Designing a minibinder against superoxide dismutase

The target is superoxide dismutase from Pseudomonadota: MKLLCLDVPQPGARLEKYAPHIRDEVRHAWKLYKSGAMRDIYFRQDRPGVSIIAEFASVEEAREALAQFPLAKVGLIDWEIIPLGPFVNWEILFAPAETGRVGGA

The starting binder is: HHHDDDDDDDEDEEDLEAALAEMVELLRELIEEFRKAMSKGDASSDEIFELLFELFYVYYYLYPNLGPDELMKLLRQ

Predicted starting complex, target first:
Amino acid sequence: MKLLCLDVPQPGARLEKYAPHIRDEVRHAWKLYKSGAMRDIYFRQDRPGVSIIAEFASVEEAREALAQFPLAKVGLIDWEIIPLGPFVNWEILFAPAETGRVGGA
Amino acid sequence: HHHDDDDDDDEDEEDLEAALAEMVELLRELIEEFRKAMSKGDASSDEIFELLFELFYVYYYLYPNLGPDELMKLLRQ
């Protein structure tokens, strides 16, 4: 299943606390990216943080994998995990032979 | 007399400066690793992409605290 995963900074989280962990954090992100579990990662522009599009069998599997990030292990972040489904309304673009409005969502 | 509310933010400012310096040195190291990988001729595409991924990830945490002029200096070295 596809999931949106958002880091949730905990009280006291700040750059100086992250700095000792950043290289290991990035290497863990790369491992998940290379394995195909992390499909995309985006840096948030509204606050420091990431938005991850992930693929796991369940929310529980995603939670267990994301908990292995060094920043999560040390309690500087938590994870908000939101299961996603496809935007089914795209189906109206591929409706056959009729004028488009056969079974839109 | 000005009675500012003194807290431990002065220690945090020095810790921030030390963390920024540590992360700038990590960024310099990653740039050099990237240059070496590009010059070898046999570096895998995965090795190159991992280095780029690390570079931008470290830069992201530096960006709010590292001015664009300092970044350009690093990229030009």

However plausible they seem, all structures and binding effects here are computed predictions, not measurements.

Problem. The binder's Leu16 rests on target Leu15, and its Phe53 on target Val26, Ala29, Trp30 and Ile41. What happens with histidine in place of Leu16 and tryptophan in place of Phe53?

Solution. Predicted affinity decreases, so the starting design stays. No reliable binding arrangement emerges; histidine may be too polar, or tryptophan too large.

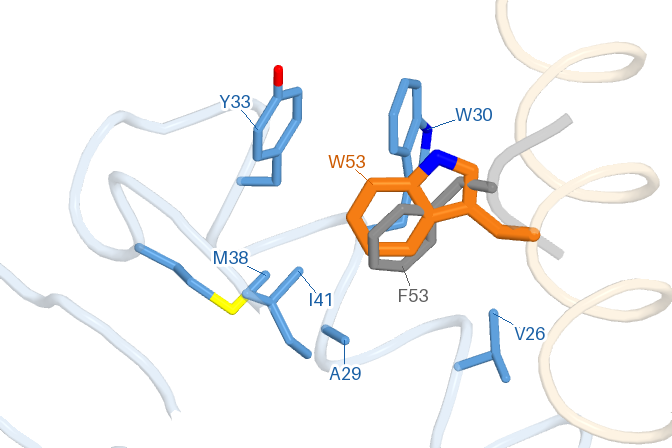
Tryptophan (orange) in place of Phe53 (gray), with target residues in blue, including Val26, Trp30 and Ile41. The close-ups each come from a single predicted structure, whose polar contacts are dashed; some don't hold up in repeat predictions, and the text doesn't count them.

Problem. Binder Phe49 and Glu50 both lie against target Trp30, and Glu50 hydrogen-bonds to it. What about valine in place of Phe49 and proline in place of Glu50?

Solution. The predicted loss is large, and the variant is dropped. Its contacts are uncertain, but proline, lacking a backbone amide hydrogen, probably disturbs the binder's second helix.

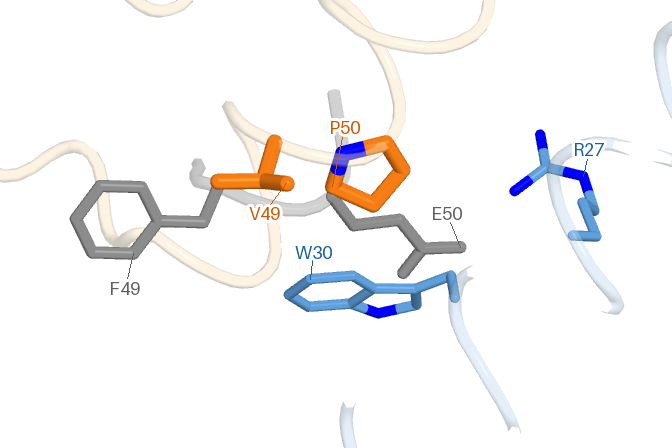
Valine and proline in place of Phe49 and Glu50, near target Arg27 and Trp30.

Problem. Binder Met23 touches target Leu15 and Ala19, while Asn65, in a binder loop, grazes Leu15. How do leucine in place of Met23 and tyrosine in place of Asn65 fare?

Solution. Predicted affinity increases, making this the best design so far. Leu23 also reaches target Ile22, Tyr65 settles on target Leu15, and binder Glu22 meets target Ala19. Either replacement could help bury this hydrophobic patch.

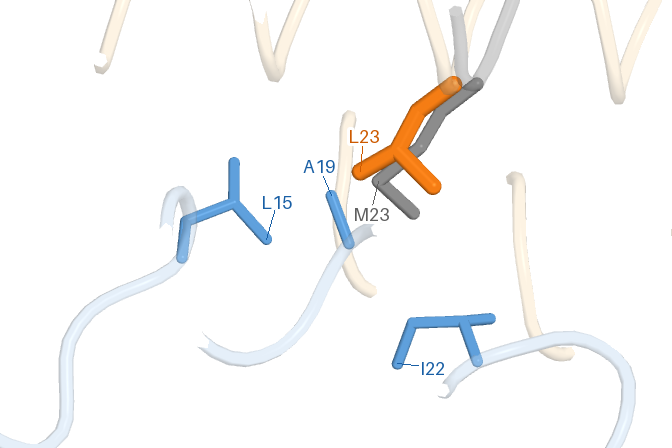
Leucine in place of Met23, beside target Leu15, Ala19 and Ile22.

Problem. On the binder's first helix, Leu16 and Leu23 cover that patch and Ala19 touches target Glu16. What follows from glutamine in place of Leu16, lysine in place of Ala19 and phenylalanine in place of Leu23?

Solution. This is a much poorer predicted binder, with no dependable placement. Added polarity and crowding around the patch are both possible causes.

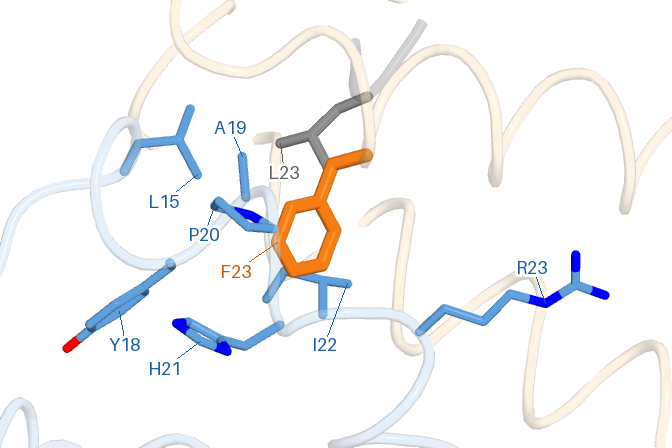
Phenylalanine in place of Leu23, overlaid on the earlier complex near target Leu15, Ala19 and Ile22.

Problem. Binder Ala19 sits against target Glu16, and binder Asp46 forms a salt bridge with target Lys34. What if we put tyrosine in place of Ala19 and tryptophan in place of Asp46?

Solution. The pair is predicted to be strongly deleterious. The new contacts cannot be trusted, but the rings may be too bulky, and tryptophan cannot form a salt bridge.

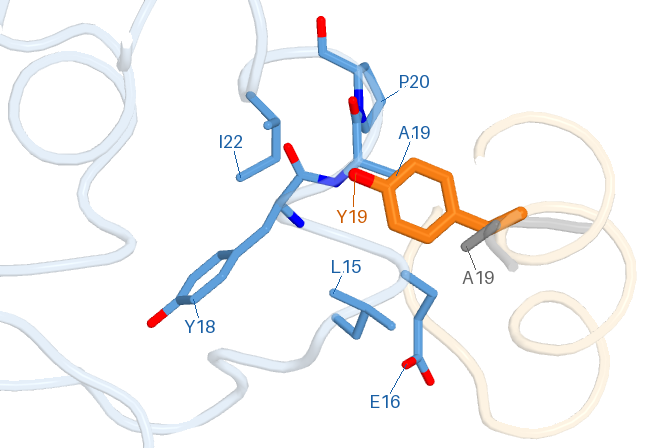
Tyrosine in place of binder Ala19, overlaid on the earlier complex near target Leu15 and Glu16.

Problem. Binder Leu23 occupies the hydrophobic patch, while binder Glu54 pairs with target Arg23 and Arg27 and touches Val26. How does glutamine in place of each perform?

Solution. Predicted affinity decreases sharply, leaving no credible complex. Burying a polar amide and removing the charge that faces two arginines could each be costly.

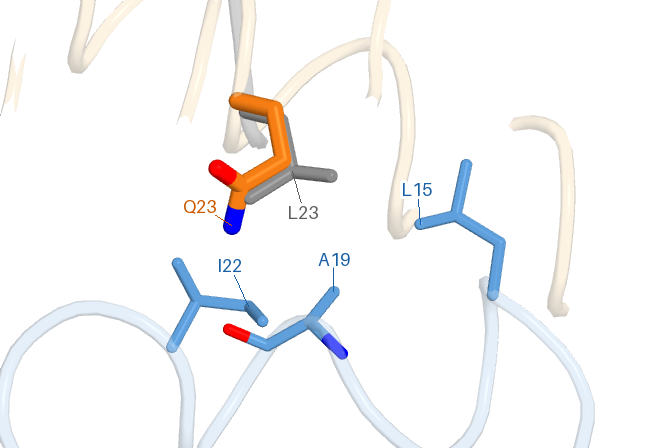
Glutamine in place of Leu23, overlaid on the earlier complex with target Leu15, Ala19 and Ile22.

Problem. Binder Phe53 nestles among target Val26, Ala29, Trp30, Met38 and Ile41; binder Val58 skims target Ile22. What comes of arginine in place of Phe53 and isoleucine in place of Val58?

Solution. A large predicted loss follows, with the binder's position unresolved. A charge among nonpolar side chains is the likelier cause, though neither replacement is tested alone.

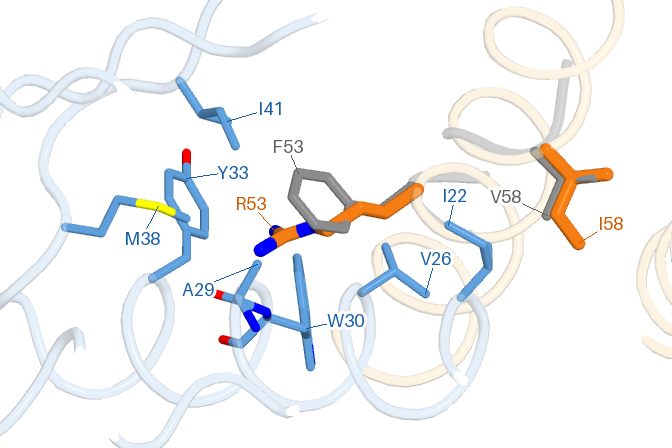
Arginine and isoleucine in place of Phe53 and Val58, near target Ile22, Val26 and Trp30.

Problem. Binder Leu16 contacts target Leu15, and binder Glu50 contacts target Trp30. What should we expect from glutamate in place of Leu16 and aspartate in place of Glu50?

Solution. Together they are predicted to be very harmful, and no clear interface forms. Glutamate probably suits a leucine neighbor poorly, and aspartate may fall short of Trp30.

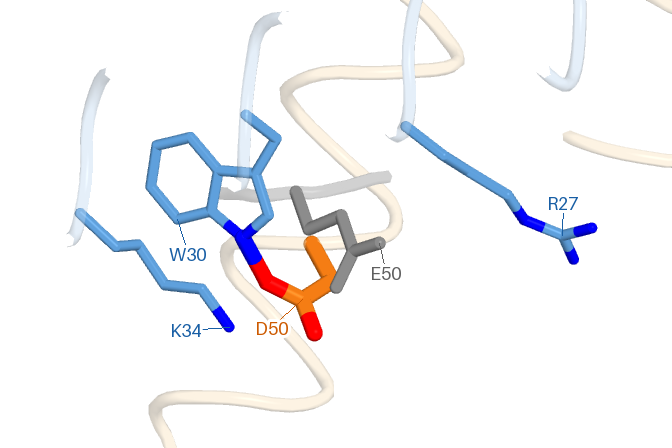
Aspartate in place of Glu50, near target Arg27, Trp30 and Lys34.

Problem. Binder Glu33 and Asp46 pair with target Arg23 and Lys34, respectively; Glu50 touches target Trp30, and Phe56 brushes target Phe43. What about glutamine in place of Glu33, phenylalanine in place of both Asp46 and Glu50, and valine in place of Phe56?

Solution. The variant is a poorer predicted binder. Both new rings meet target Trp30, Phe50 adds target Arg27, and Val56 engages target Phe43, but this apparently fails to repay two lost salt bridges.

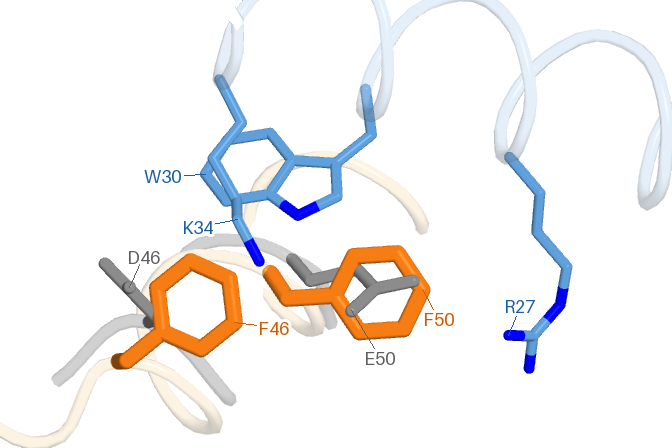
Phenylalanines in place of Asp46 and Glu50, near target Arg27, Trp30 and Lys34.

Problem. Binder Glu50 lies on target Trp30, and binder Glu54 bridges target Arg23 and Arg27. How do alanine in place of Glu50 and aspartate in place of Glu54 compare?

Solution. Predicted affinity decreases greatly. Without a trustworthy arrangement to inspect, we can only infer that the shorter side chains miss their partners.

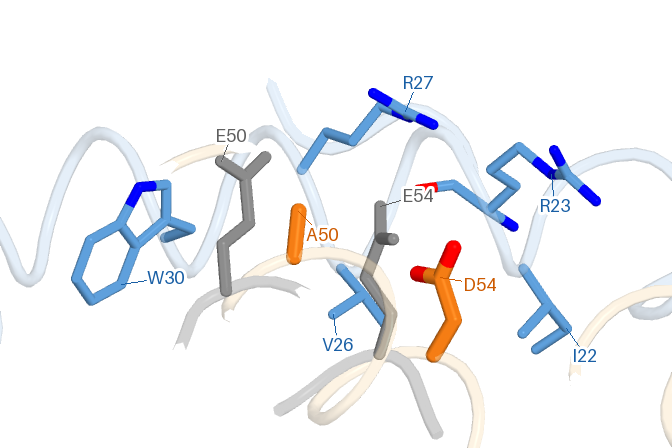
Alanine and aspartate in place of Glu50 and Glu54, near target Arg23, Arg27 and Trp30.

Problem. Binder Leu16 and Leu20 share target Leu15, Leu30 grazes target Arg23, and Phe49 touches target Trp30. What happens with tyrosine in place of Leu16, phenylalanine in place of Leu20, arginine in place of Leu30 and methionine in place of Phe49?

Solution. The set is predicted to be highly deleterious, and its contacts are unclear. The rings may crowd target Leu15, or the arginine may repel target Arg23.

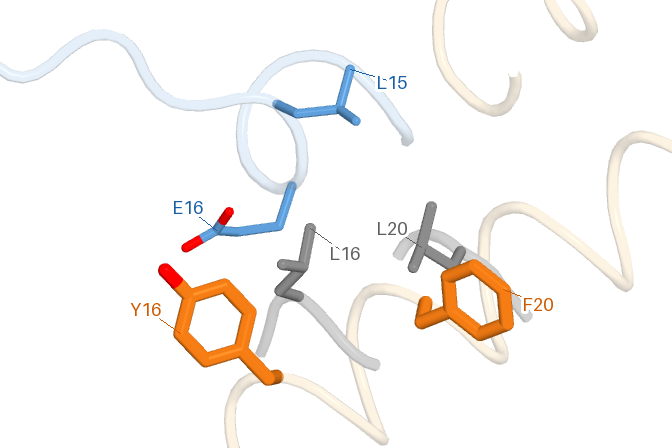
Tyrosine and phenylalanine in place of Leu16 and Leu20, beside target Leu15 and Glu16.

Problem. Binder His2 has no lasting target contact, whereas Tyr60 touches target Phe43 and hydrogen-bonds to the target backbone at Arg44, Arg47 and Gly49. What results from tyrosine in place of His2 and glycine in place of Tyr60?

Solution. There is a predicted gain, and both replacements carry forward. Tyr2 finds no steady partner, and Gly60 hardly reaches Phe43. Binder Phe49 and Phe53 gain target Tyr33, while other contacts go, including the bridge from Glu54 to target Arg27. The binder may settle differently, but the contacts do not readily explain the gain.

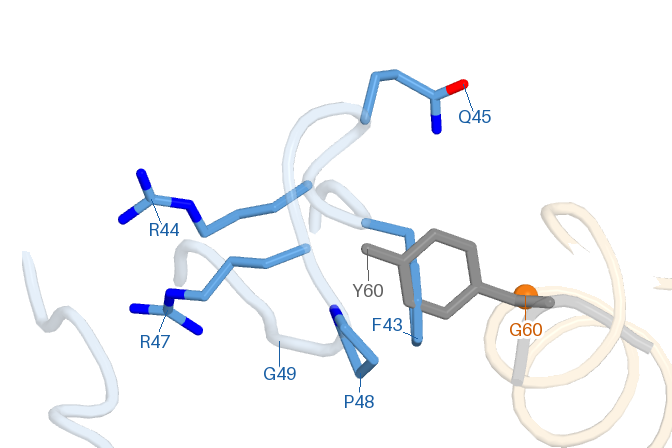
Glycine in place of Tyr60, near target Phe43, Arg44, Arg47 and Gly49.

Problem. Binder Glu50 now hydrogen-bonds to target Trp30, while Glu54 and Val58 rest on target Val26. What about aspartate in place of both glutamates and phenylalanine in place of Val58?

Solution. This is a far poorer predicted binder, with no convincing fit. Shortened acids may again lack reach, and the ring may crowd Val26.

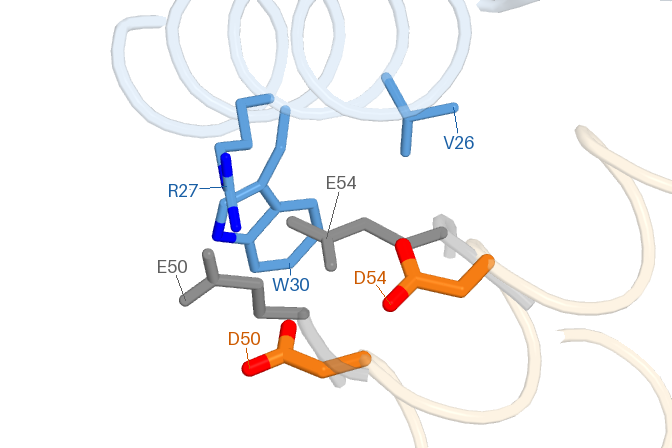
Aspartates in place of Glu50 and Glu54, near target Val26, Arg27 and Trp30.

Problem. In the binder, His1 lacks a steady partner, Asp15 touches target Glu16, Leu23 covers the hydrophobic patch, and Phe49 meets target Trp30 and Tyr33. How does a variant fare with serine in place of His1, glutamate in place of Asp15, isoleucine in place of Leu23 and alanine in place of Phe49?

Solution. The combination is predicted to be beneficial and becomes the best design so far. Glu15 takes over the salt bridge to target Arg14 from binder Asp12, Ile23 holds the patch, and Ala49 still touches Trp30. Binder Leu20 regains target Leu15, so a snugger first helix may contribute.

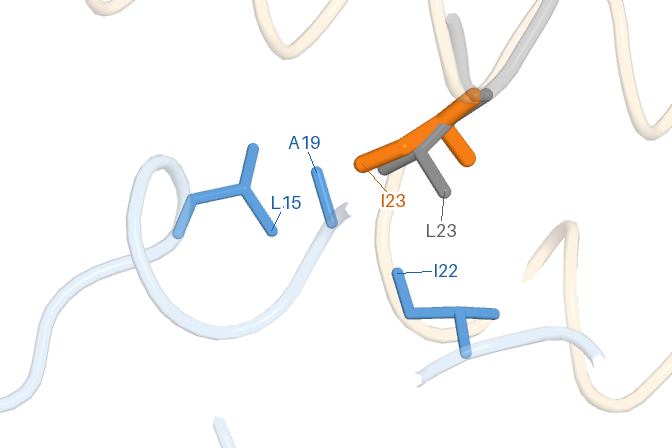
Isoleucine in place of Leu23, beside target Leu15, Ala19 and Ile22.

Problem. Binder Tyr2 and Asp5 make no stable target contacts, Ile23 covers the patch, and Asp46 pairs with target Lys34. What follows from threonine in place of Tyr2, glutamine in place of Asp5, valine in place of Ile23 and glycine in place of Asp46?

Solution. The variant is predicted to be neutral and is not kept. Val23 loses target Leu15, which binder Ala19 picks up, perhaps in compensation. The Lys34 bridge seems dispensable here.

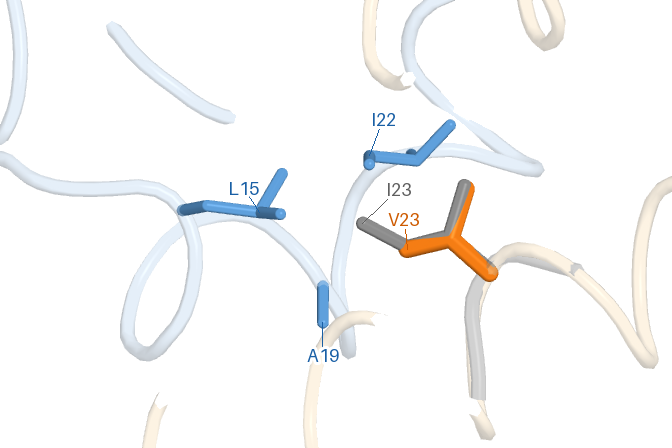
Valine in place of Ile23, beside target Leu15, Ala19 and Ile22.

Problem. Binder Asp12 only skims target Glu16, and binder Lys36 has no regular partner. Do methionine in place of Asp12 and arginine in place of Lys36 help or hurt?

Solution. They are predicted to be harmless, but no improvement, and are left behind. Met12 merely brushes target Arg14 and Glu16, suggesting a peripheral position.

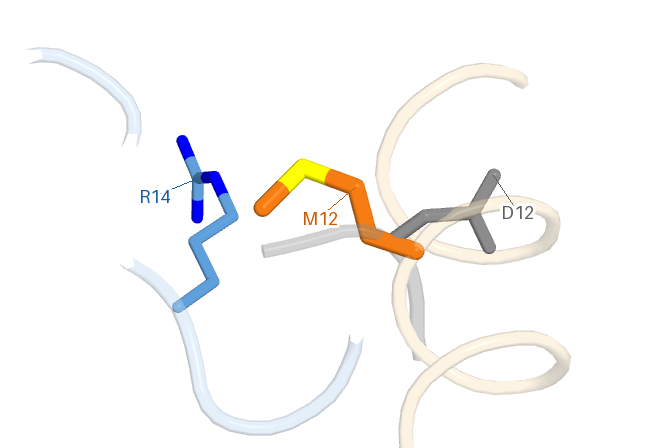
Methionine in place of Asp12, near target Arg14.

Problem. Binder Leu30 grazes target Arg23, Asp46 pairs with target Lys34, and Leu52 has no persistent target contact. What about tyrosine in place of Leu30, glutamate in place of Asp46 and alanine in place of Leu52?

Solution. Predicted affinity increases, and all three carry forward. Tyr30 reaches target Val26, and Glu46 lies along Lys34 while keeping the bridge. Binder Glu29 pairs with target Arg23, and Glu54 leans on target Arg27 and Trp30. Fuller coverage of this target helix is a plausible reason.

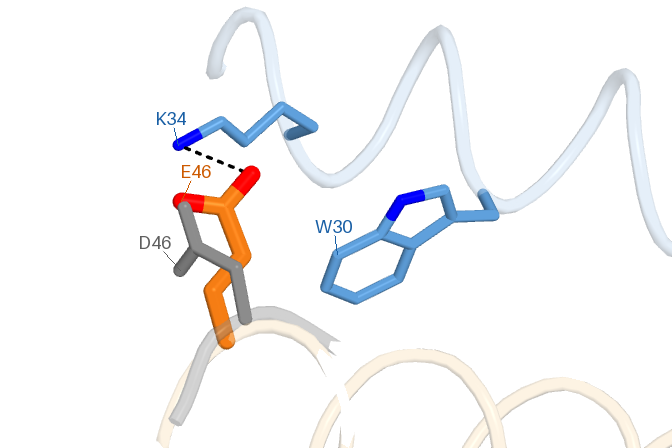
Glutamate in place of Asp46, near target Trp30 and Lys34.

Problem. Binder Asp8 has no steady partner, Leu16 touches target Leu15 and Glu16, and Tyr61 spans target Leu15, Tyr18 and Ile22. What comes of leucine in place of Asp8, glutamate in place of Leu16 and leucine in place of Tyr61?

Solution. The result is a predicted loss. Glu16 on the binder scarcely reaches target Leu15, and Leu61 retains only Ile22, probably leaving the patch less buried.

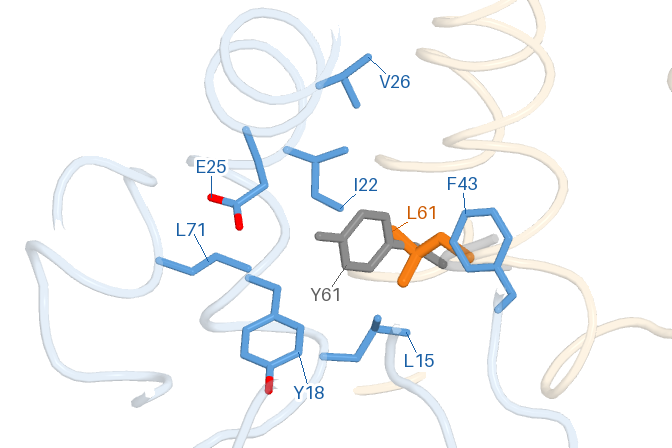
Leucine in place of Tyr61, near target Leu15, Tyr18 and Ile22.

Problem. Binder Leu20 rests on target Leu15, and Phe53 on target Ala29, Trp30 and Tyr33. How do valine in place of Leu20 and histidine in place of Phe53 fare?

Solution. Predicted affinity decreases steeply. Val20 nearly loses Leu15, and binder Tyr63 loses its hydrogen bond to target Gln45. His53 keeps the same neighbors but may be too polar for them.

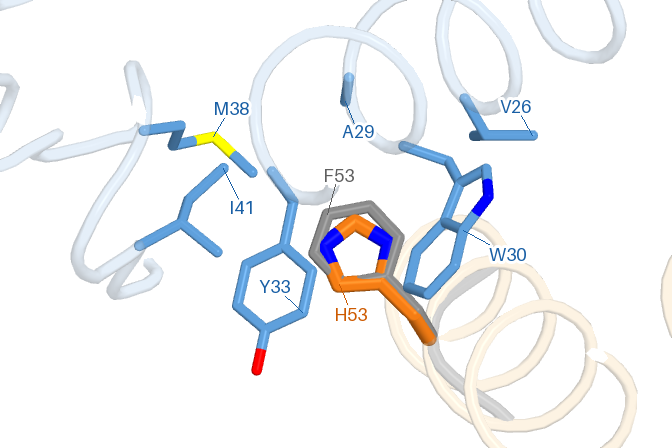
Histidine in place of Phe53, near target Ala29, Trp30 and Tyr33.

The best design overall, a far better predicted binder than the start, carries Ser1, Tyr2, Glu15, Ile23, Tyr30, Glu46, Ala49, Ala52, Gly60 and Tyr65: SYHDDDDDDDEDEEELEAALAEIVELLREYIEEFRKAMSKGDASSEEIAELAFELFYVYGYLYPYLGPDELMKLLRQ

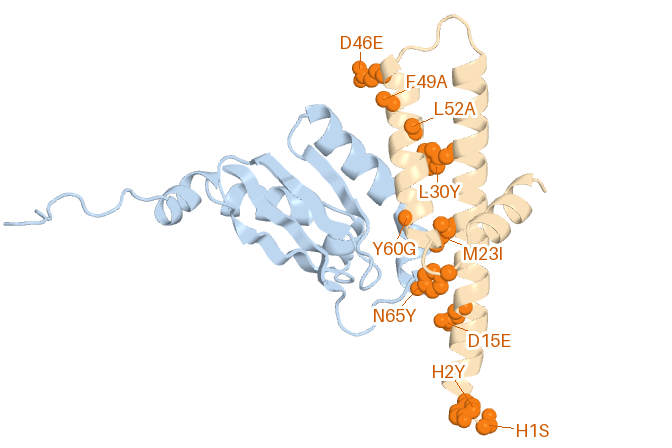
The final complex, with the target pale blue, the binder pale orange and the changed side chains as orange spheres.

Since replacements always come in groups, lessons about single positions are inferences. The predictions favor covering target Leu15, Ala19 and Ile22 with binder leucines at 16 and 20, a branched aliphatic residue at 23, and tyrosines at 61 and 65. Along target Val26, Arg27 and Trp30, they favor binder Phe53 and full-length glutamates at 50 and 54, supported by Tyr30 and Tyr57. Binder glutamates at 15, 29 and 46 complement target Arg14, Arg23 and Lys34, although the last pairing seems optional, and binder positions 49 and 60 can be small. The predictions argue against polar residues at binder positions 16, 23 and 53, bulky rings at 16, 19, 20 and 23, shortened acids at 50 and 54, and proline within the second helix.